Client: A histidine lies on a strand at the heart of this site, on the UspA-like universal stress protein from Salinarchaeum.

The target sequence is MSYLVPFDDSPLSRTALRRAGEFGRVMDERVVALVVVPPSTDYAREKGWIDPGEPYDADRIERGLRAAAREIAPDAEVRVETTEETDYRASMTTDVVRRIRQVAGDLEASVLFIGTANAGSVVTPVASVGSPVSDDPQYDVHLVRHADEDLAD

The starting minibinder is MSRKLFVAESKNYESIIAHQFKDSGGNPYYVLTYRKNFKDGDSDIWVFNDKKKVKKVLLALLKQ

Folding the sequences together gives this model.
Amino acid sequence: MSYLVPFDDSPLSRTALRRAGEFGRVMDERVVALVVVPPSTDYAREKGWIDPGEPYDADRIERGLRAAAREIAPDAEVRVETTEETDYRASMTTDVVRRIRQVAGDLEASVLFIGTANAGSVVTPVASVGSPVSDDPQYDVHLVRHADEDLAD
Amino acid sequence: MSRKLFVAESKNYESIIAHQFKDSGGNPYYVLTYRKNFKDGDSDIWVFNDKKKVKKVLLALLKQ
């Protein structure tokens, strides 16, 4: 069993990874940081993984994200995955979410640690998060709603 | 409808609150919210399908 943490180096994802490391030590659980790198320059640029005008280089992006994850949770395993090419209408975000659910199932993760910017309505976001990810059967969820100040940069 | 299970605090956490809810199929699930002392922003949230995990997380928070 393991804690799974989708990680994109955003302040919320950094905070979620820190929480997973903290609970993982106390609970004696393995932590897996999941980095999904779709084959999209626009997505990588929007995430801030590459500078404007910088060419897409998956190996460089992966090395940077592994280093960032290890700085926050040095004992975490880092897994890097890609998405399948969408053949129509799905957004890149939808493809990434689908990949996260698939990996959570494959690893039989016990807890998914995620950040959400829209969790201001506490009770309702729990139900909403439950719907998108709770159809995957067997994990609990930890939500981070506010980034730690020292991780905001 | 929800049912409050407990309210607690500890050395490092000014609030630890757990509730039981039911989903659309009538199955219980459990929500634990907690906030560190002096932290700005919203509480972090645990969501469980097993009441025993609420106690396990409470004990972990009390150790931190």

How do they meet?

Consultant: All structures and binding changes here are computed, not measured. The binder's fourth strand pairs with the target strand carrying that histidine, His142, while its helix rests against the target's Phe23 and Met27. Each design mutates the baseline, the best binder so far.

Client: What does S43E+I45M do to the strength of the complex?

Consultant: Nothing notable is predicted, so the baseline stays. Loop residue Glu43 loses serine's backbone hydrogen bond to the target's Arg145. Met45 keeps the strand pairing and packing with target Leu143 but leaves Val126 and Arg145. A new bond from binder Gly41 to target His146 may compensate.

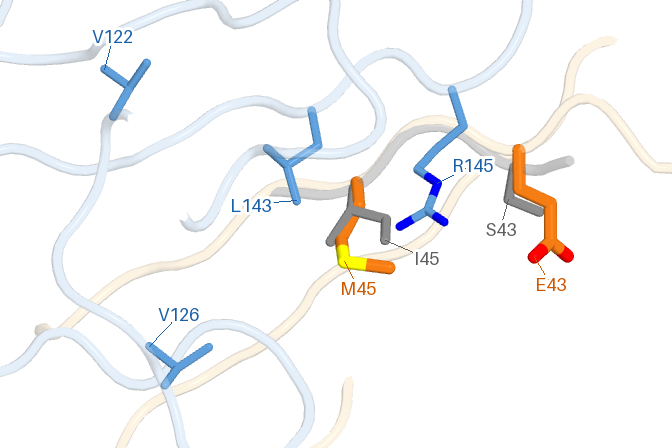
S43E+I45M near target Val126, Leu143 and Arg145, with old side chains gray, new ones orange and target residues blue. The close-ups each come from a single predicted structure, whose polar contacts are dashed; some don't hold up in repeat predictions, and the text doesn't count them.

Client: What does T33P+K39N+W46Q do to affinity?

Consultant: Lowers it sharply, by prediction, leaving no reliable pose. Gln46 replaces a tryptophan lying against the target's Phe23, Val111, Phe113 and His142, a largely greasy patch ill suited to an amide. But Pro33 could also disrupt the third strand, and Asn39 cannot keep lysine's salt bridge to target Asp148.

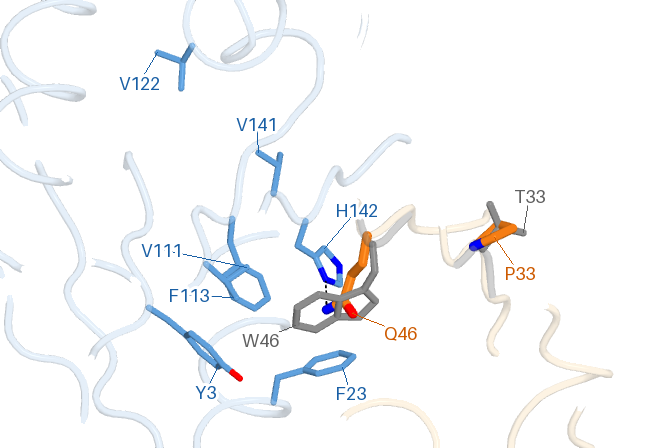
W46Q and T33P, with target Phe23, Val111, Phe113 and His142.

Client: Suppose D42V+I45T+K53R were introduced. What would happen to binding?

Consultant: It is predicted to improve, and this becomes the baseline. In the loop, Val42 contacts target His146 where aspartate touched Arg145. Thr45 gives up isoleucine's packing but keeps the backbone bond to target Leu143, and helix residue Arg53 preserves the salt bridge to target Asp140. The binder's Lys39 also leaves the like-charged target Arg19, which may help, though no single mutation can be credited.

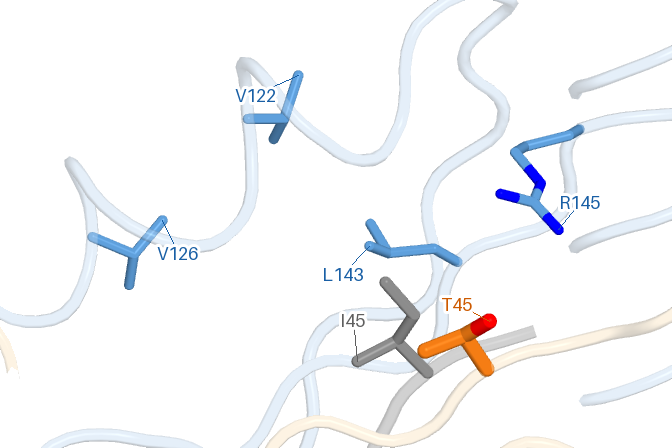
I45T beside target Val126, Leu143 and Arg145.

Client: Does S43E+D44T+F48Y favour binding or disfavour it?

Consultant: The model strongly disfavours it and cannot place the binder confidently. Threonine lacks the charge that lets Asp44, on the pairing strand, bridge to the target's Arg19. That is a plausible cause, though Tyr48 also alters a ring lying against target Asp140. Position 43 has only a faint contact to lose.

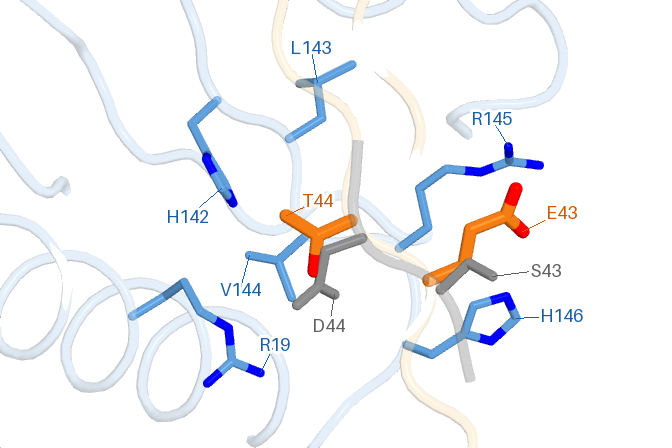
D44T and S43E, with target Arg19, His142 and Arg145.

Client: Is K36Y+V47A worse at binding than the baseline?

Consultant: Yes, much worse in the prediction, and the pose moves. Tyr36, on the third strand, gains a hydrogen bond to target Arg19, while Ala47 keeps the backbone bond to target Val141. These contacts explain little, although alanine may support the strand less well than valine.

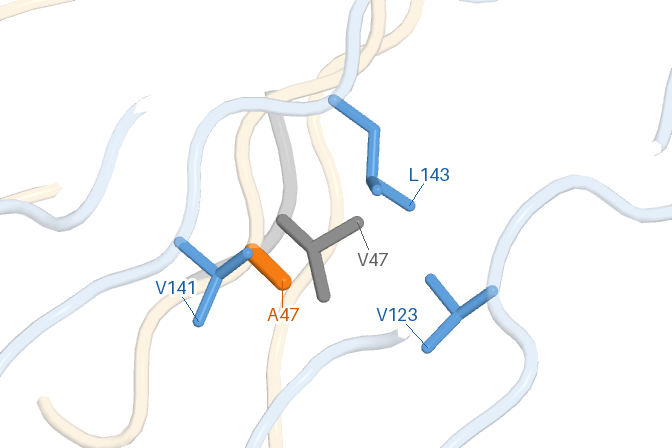
V47A near target Val123, Val141 and Leu143.

Client: Say what V42T+R53Y does to the interaction.

Consultant: It loosens the modelled interaction. Thr42 contacts target His146 just as valine does, but Tyr53 only grazes target Asp140. The lost salt bridge is the likelier cause.

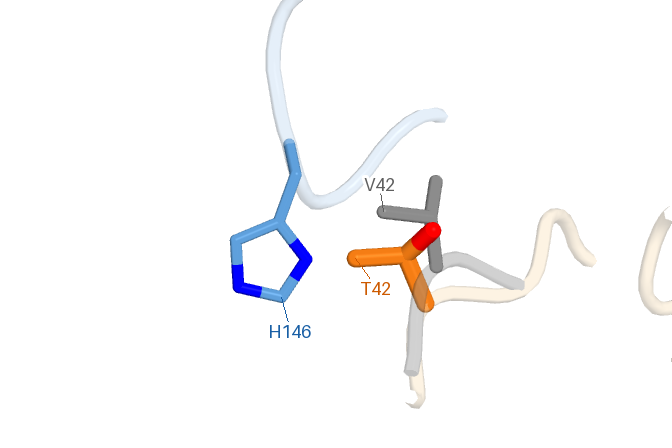
V42T beside target His146.

Client: What does V47I+A60V do to the strength of the complex?

Consultant: It is predicted to strengthen it, giving a new baseline. Ile47 keeps the strand pairing and reaches the target's Val126 and Leu143. On the helix, Val60 adds target Val26 to alanine's contact with Met27. Both probably fill hydrophobic space, in unknown shares.

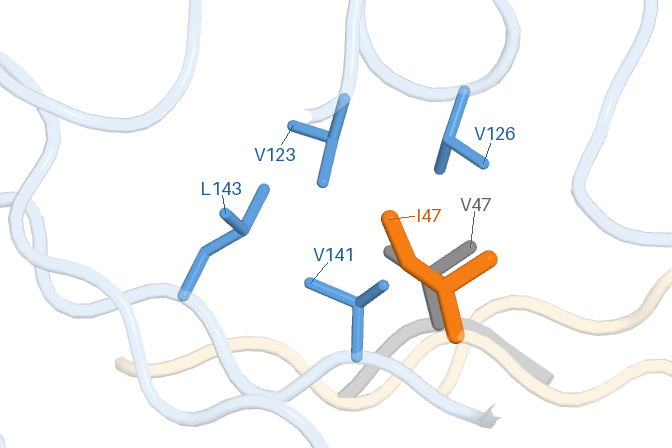
V47I among target Val126, Val141 and Leu143.

Client: What does L32I+D44Y+N49K do to affinity?

Consultant: Predicted affinity falls steeply, and the binder shifts. Tyr44 trades the salt bridge with target Arg19 for packing against it and a hydrogen bond to target Asp148. Loop residue Lys49 loses asparagine's backbone bond to target Asp140. Position 32 makes no lasting contact either way.

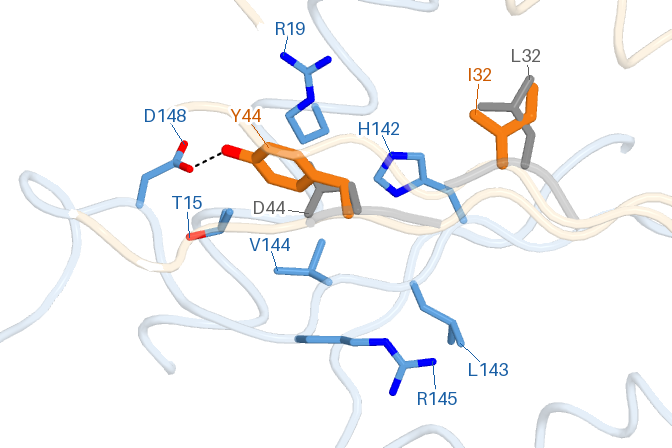
D44Y and L32I, with target Arg19, His142 and Asp148.

Client: Suppose G41E+S43N+D44Y were introduced. What then?

Consultant: Binding is expected to weaken. Glu41, like glycine, merely brushes target His146, and Asn43 gains a backbone bond to target Arg145. The binder's Tyr13 and Tyr34 now hydrogen-bond to target Arg19, but apparently cannot offset the missing salt bridge and Ile47's lost contact with target Val126.

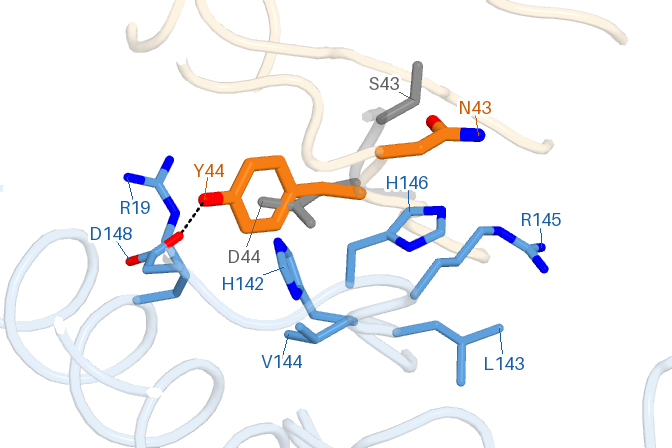
D44Y and S43N, with target Arg19, Val144 and Arg145.

Client: Does Y34H+K39E+T45L favour binding or disfavour it?

Consultant: It is strongly disfavoured in the model. Third-strand His34 loses tyrosine's packing on the target's Phe23 and His142 and its hydrogen bond to the latter. Glu39 brings negative charge near target Asp148. Leu45 packs against target Leu143, but the binder's Ile47 loses that contact. Any of these could contribute.

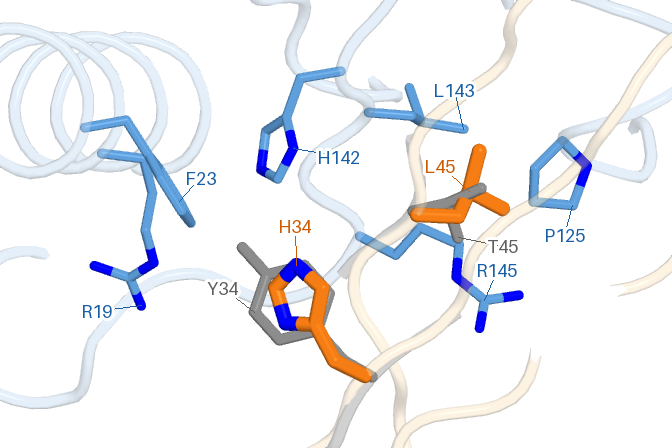
T45L and Y34H, with target Phe23, His142 and Leu143.

Client: Is D44R+I47V+F48L worse at binding than the baseline?

Consultant: Yes, far worse, as computed. Arg44 faces the target's Arg19, probably turning attraction into repulsion, and Val47 gives up the packing on target Val126 and Leu143. Leu48 still contacts target Asp140, as phenylalanine does.

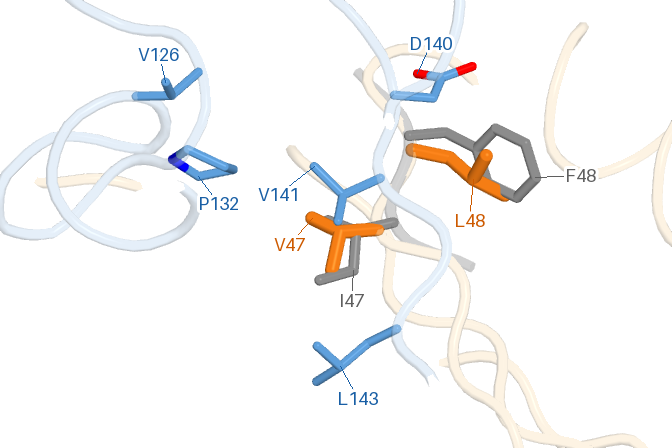
I47V and F48L, with target Val126, Asp140 and Leu143.

Client: Say what G41E+D44Y+N49K does to the interaction.

Consultant: The predicted interaction loosens. Glu41 has no lasting contact, while Lys49 here keeps the backbone bond to target Asp140 and adds a bond to Pro137. That leaves Tyr44's missing salt bridge as the main suspect.

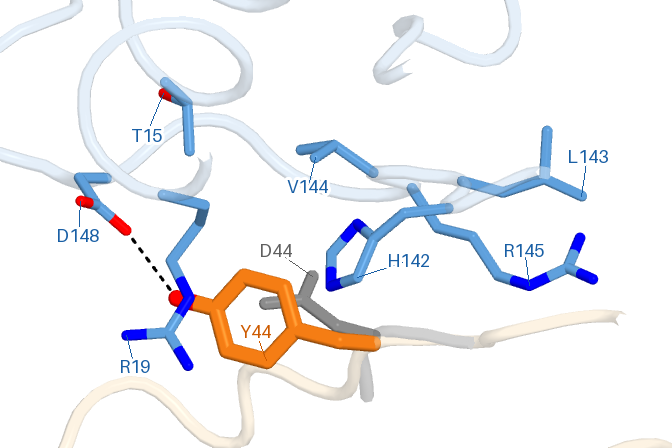
D44Y beside target Arg19, His142 and Asp148.

Client: What does Y29F+T33D+Y34L do to the strength of the complex?

Consultant: The model shows little change, so the baseline stays. On the third strand, Phe29 skims target Val126, Asp33 makes no stable contact, and Leu34 abandons target Phe23 and His142. The binder shifts, its Lys36 bridging to target Asp148 and its Ser43 pairing with target Arg145. Tyr34 therefore seems dispensable when other contacts form.

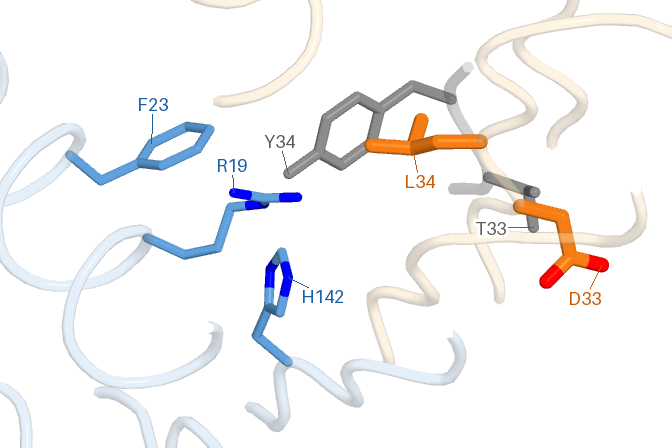
Y34L and T33D, with target Arg19, Phe23 and His142.

Client: What does G41E+D44Y do to affinity?

Consultant: Lowers it, according to the model, even with Asn49 retained. Glu41 drifts from target His146, and Tyr44 covers the target's Arg19, His142 and Val144. That broader packing seems a poor substitute for aspartate's charge.

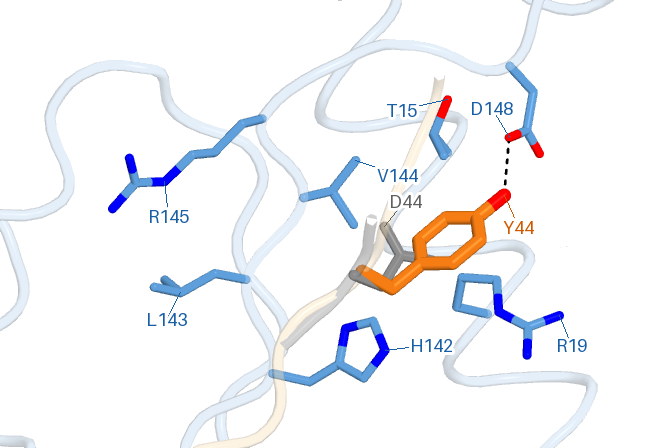
D44Y with target Arg19, His142 and Val144.

Client: Suppose K39H+W46Y+I47L were introduced. What would happen?

Consultant: Predicted binding would weaken greatly. The smaller Tyr46 touches target Val141 but no longer reaches Phe113. Leu47 packs on target Val141 instead of Val126 and Leu143. Position 39 stays clear of the target, so hydrophobic shape probably matters here.

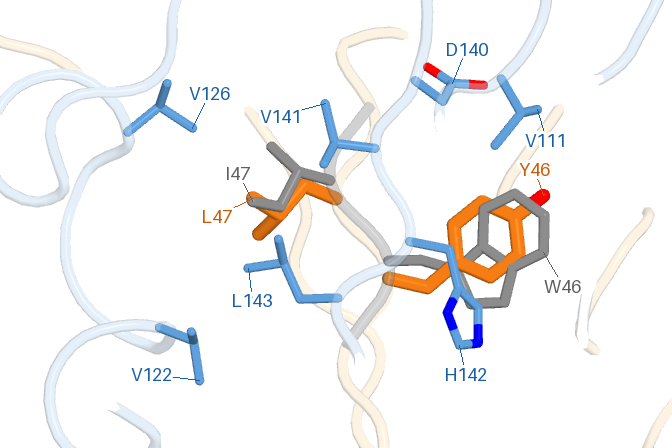
W46Y and I47L, with target Val111, Val126, Val141 and Leu143.

Client: Does S15A+D44Y favour binding or disfavour it?

Consultant: The prediction disfavours it, and the pose changes. Position 15, on the binder's second strand, has no steady contact as serine or alanine. Tyr44 again bonds to target Asp148 while forfeiting the Arg19 salt bridge, the likeliest cause.

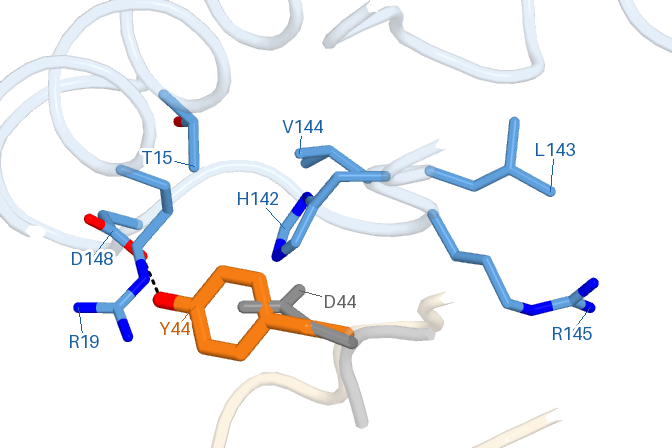
D44Y near target Arg19, His142 and Asp148.

Client: Which design comes out best?

Consultant: The one carrying D42V+I45T+K53R and V47I+A60V, which has a confidently modelled interface and is predicted to bind better than the start.

Its sequence is MSRKLFVAESKNYESIIAHQFKDSGGNPYYVLTYRKNFKDGVSDTWIFNDKKRVKKVLLVLLKQ

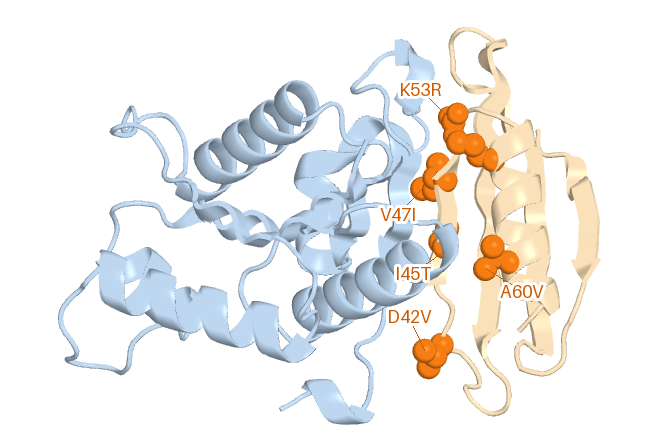
The final complex, with the target pale blue, the binder pale orange and side chains that differ from the start as orange spheres.

Client: What does this target want from a binder?

Consultant: The predictions favour a strand whose positions 45 and 47 pair with the target's Leu143 and Val141. Threonine suffices at 45, while isoleucine at 47 reaches target Val126 and Leu143. Between them, Trp46 covers the target's Phe23, Val111, Phe113 and His142. On the helix, Val60 suits the hydrophobic surface of target Val26 and Met27.

They also favour two charge pairs: binder Asp44 with target Arg19, and arginine or lysine at 53 with target Asp140. Every design replacing Asp44 or Trp46 fares worse in the model, although none changes either alone. The predictions argue against removing those charges, shrinking positions 46 or 47, or placing like charges opposite target Arg19 or Asp148.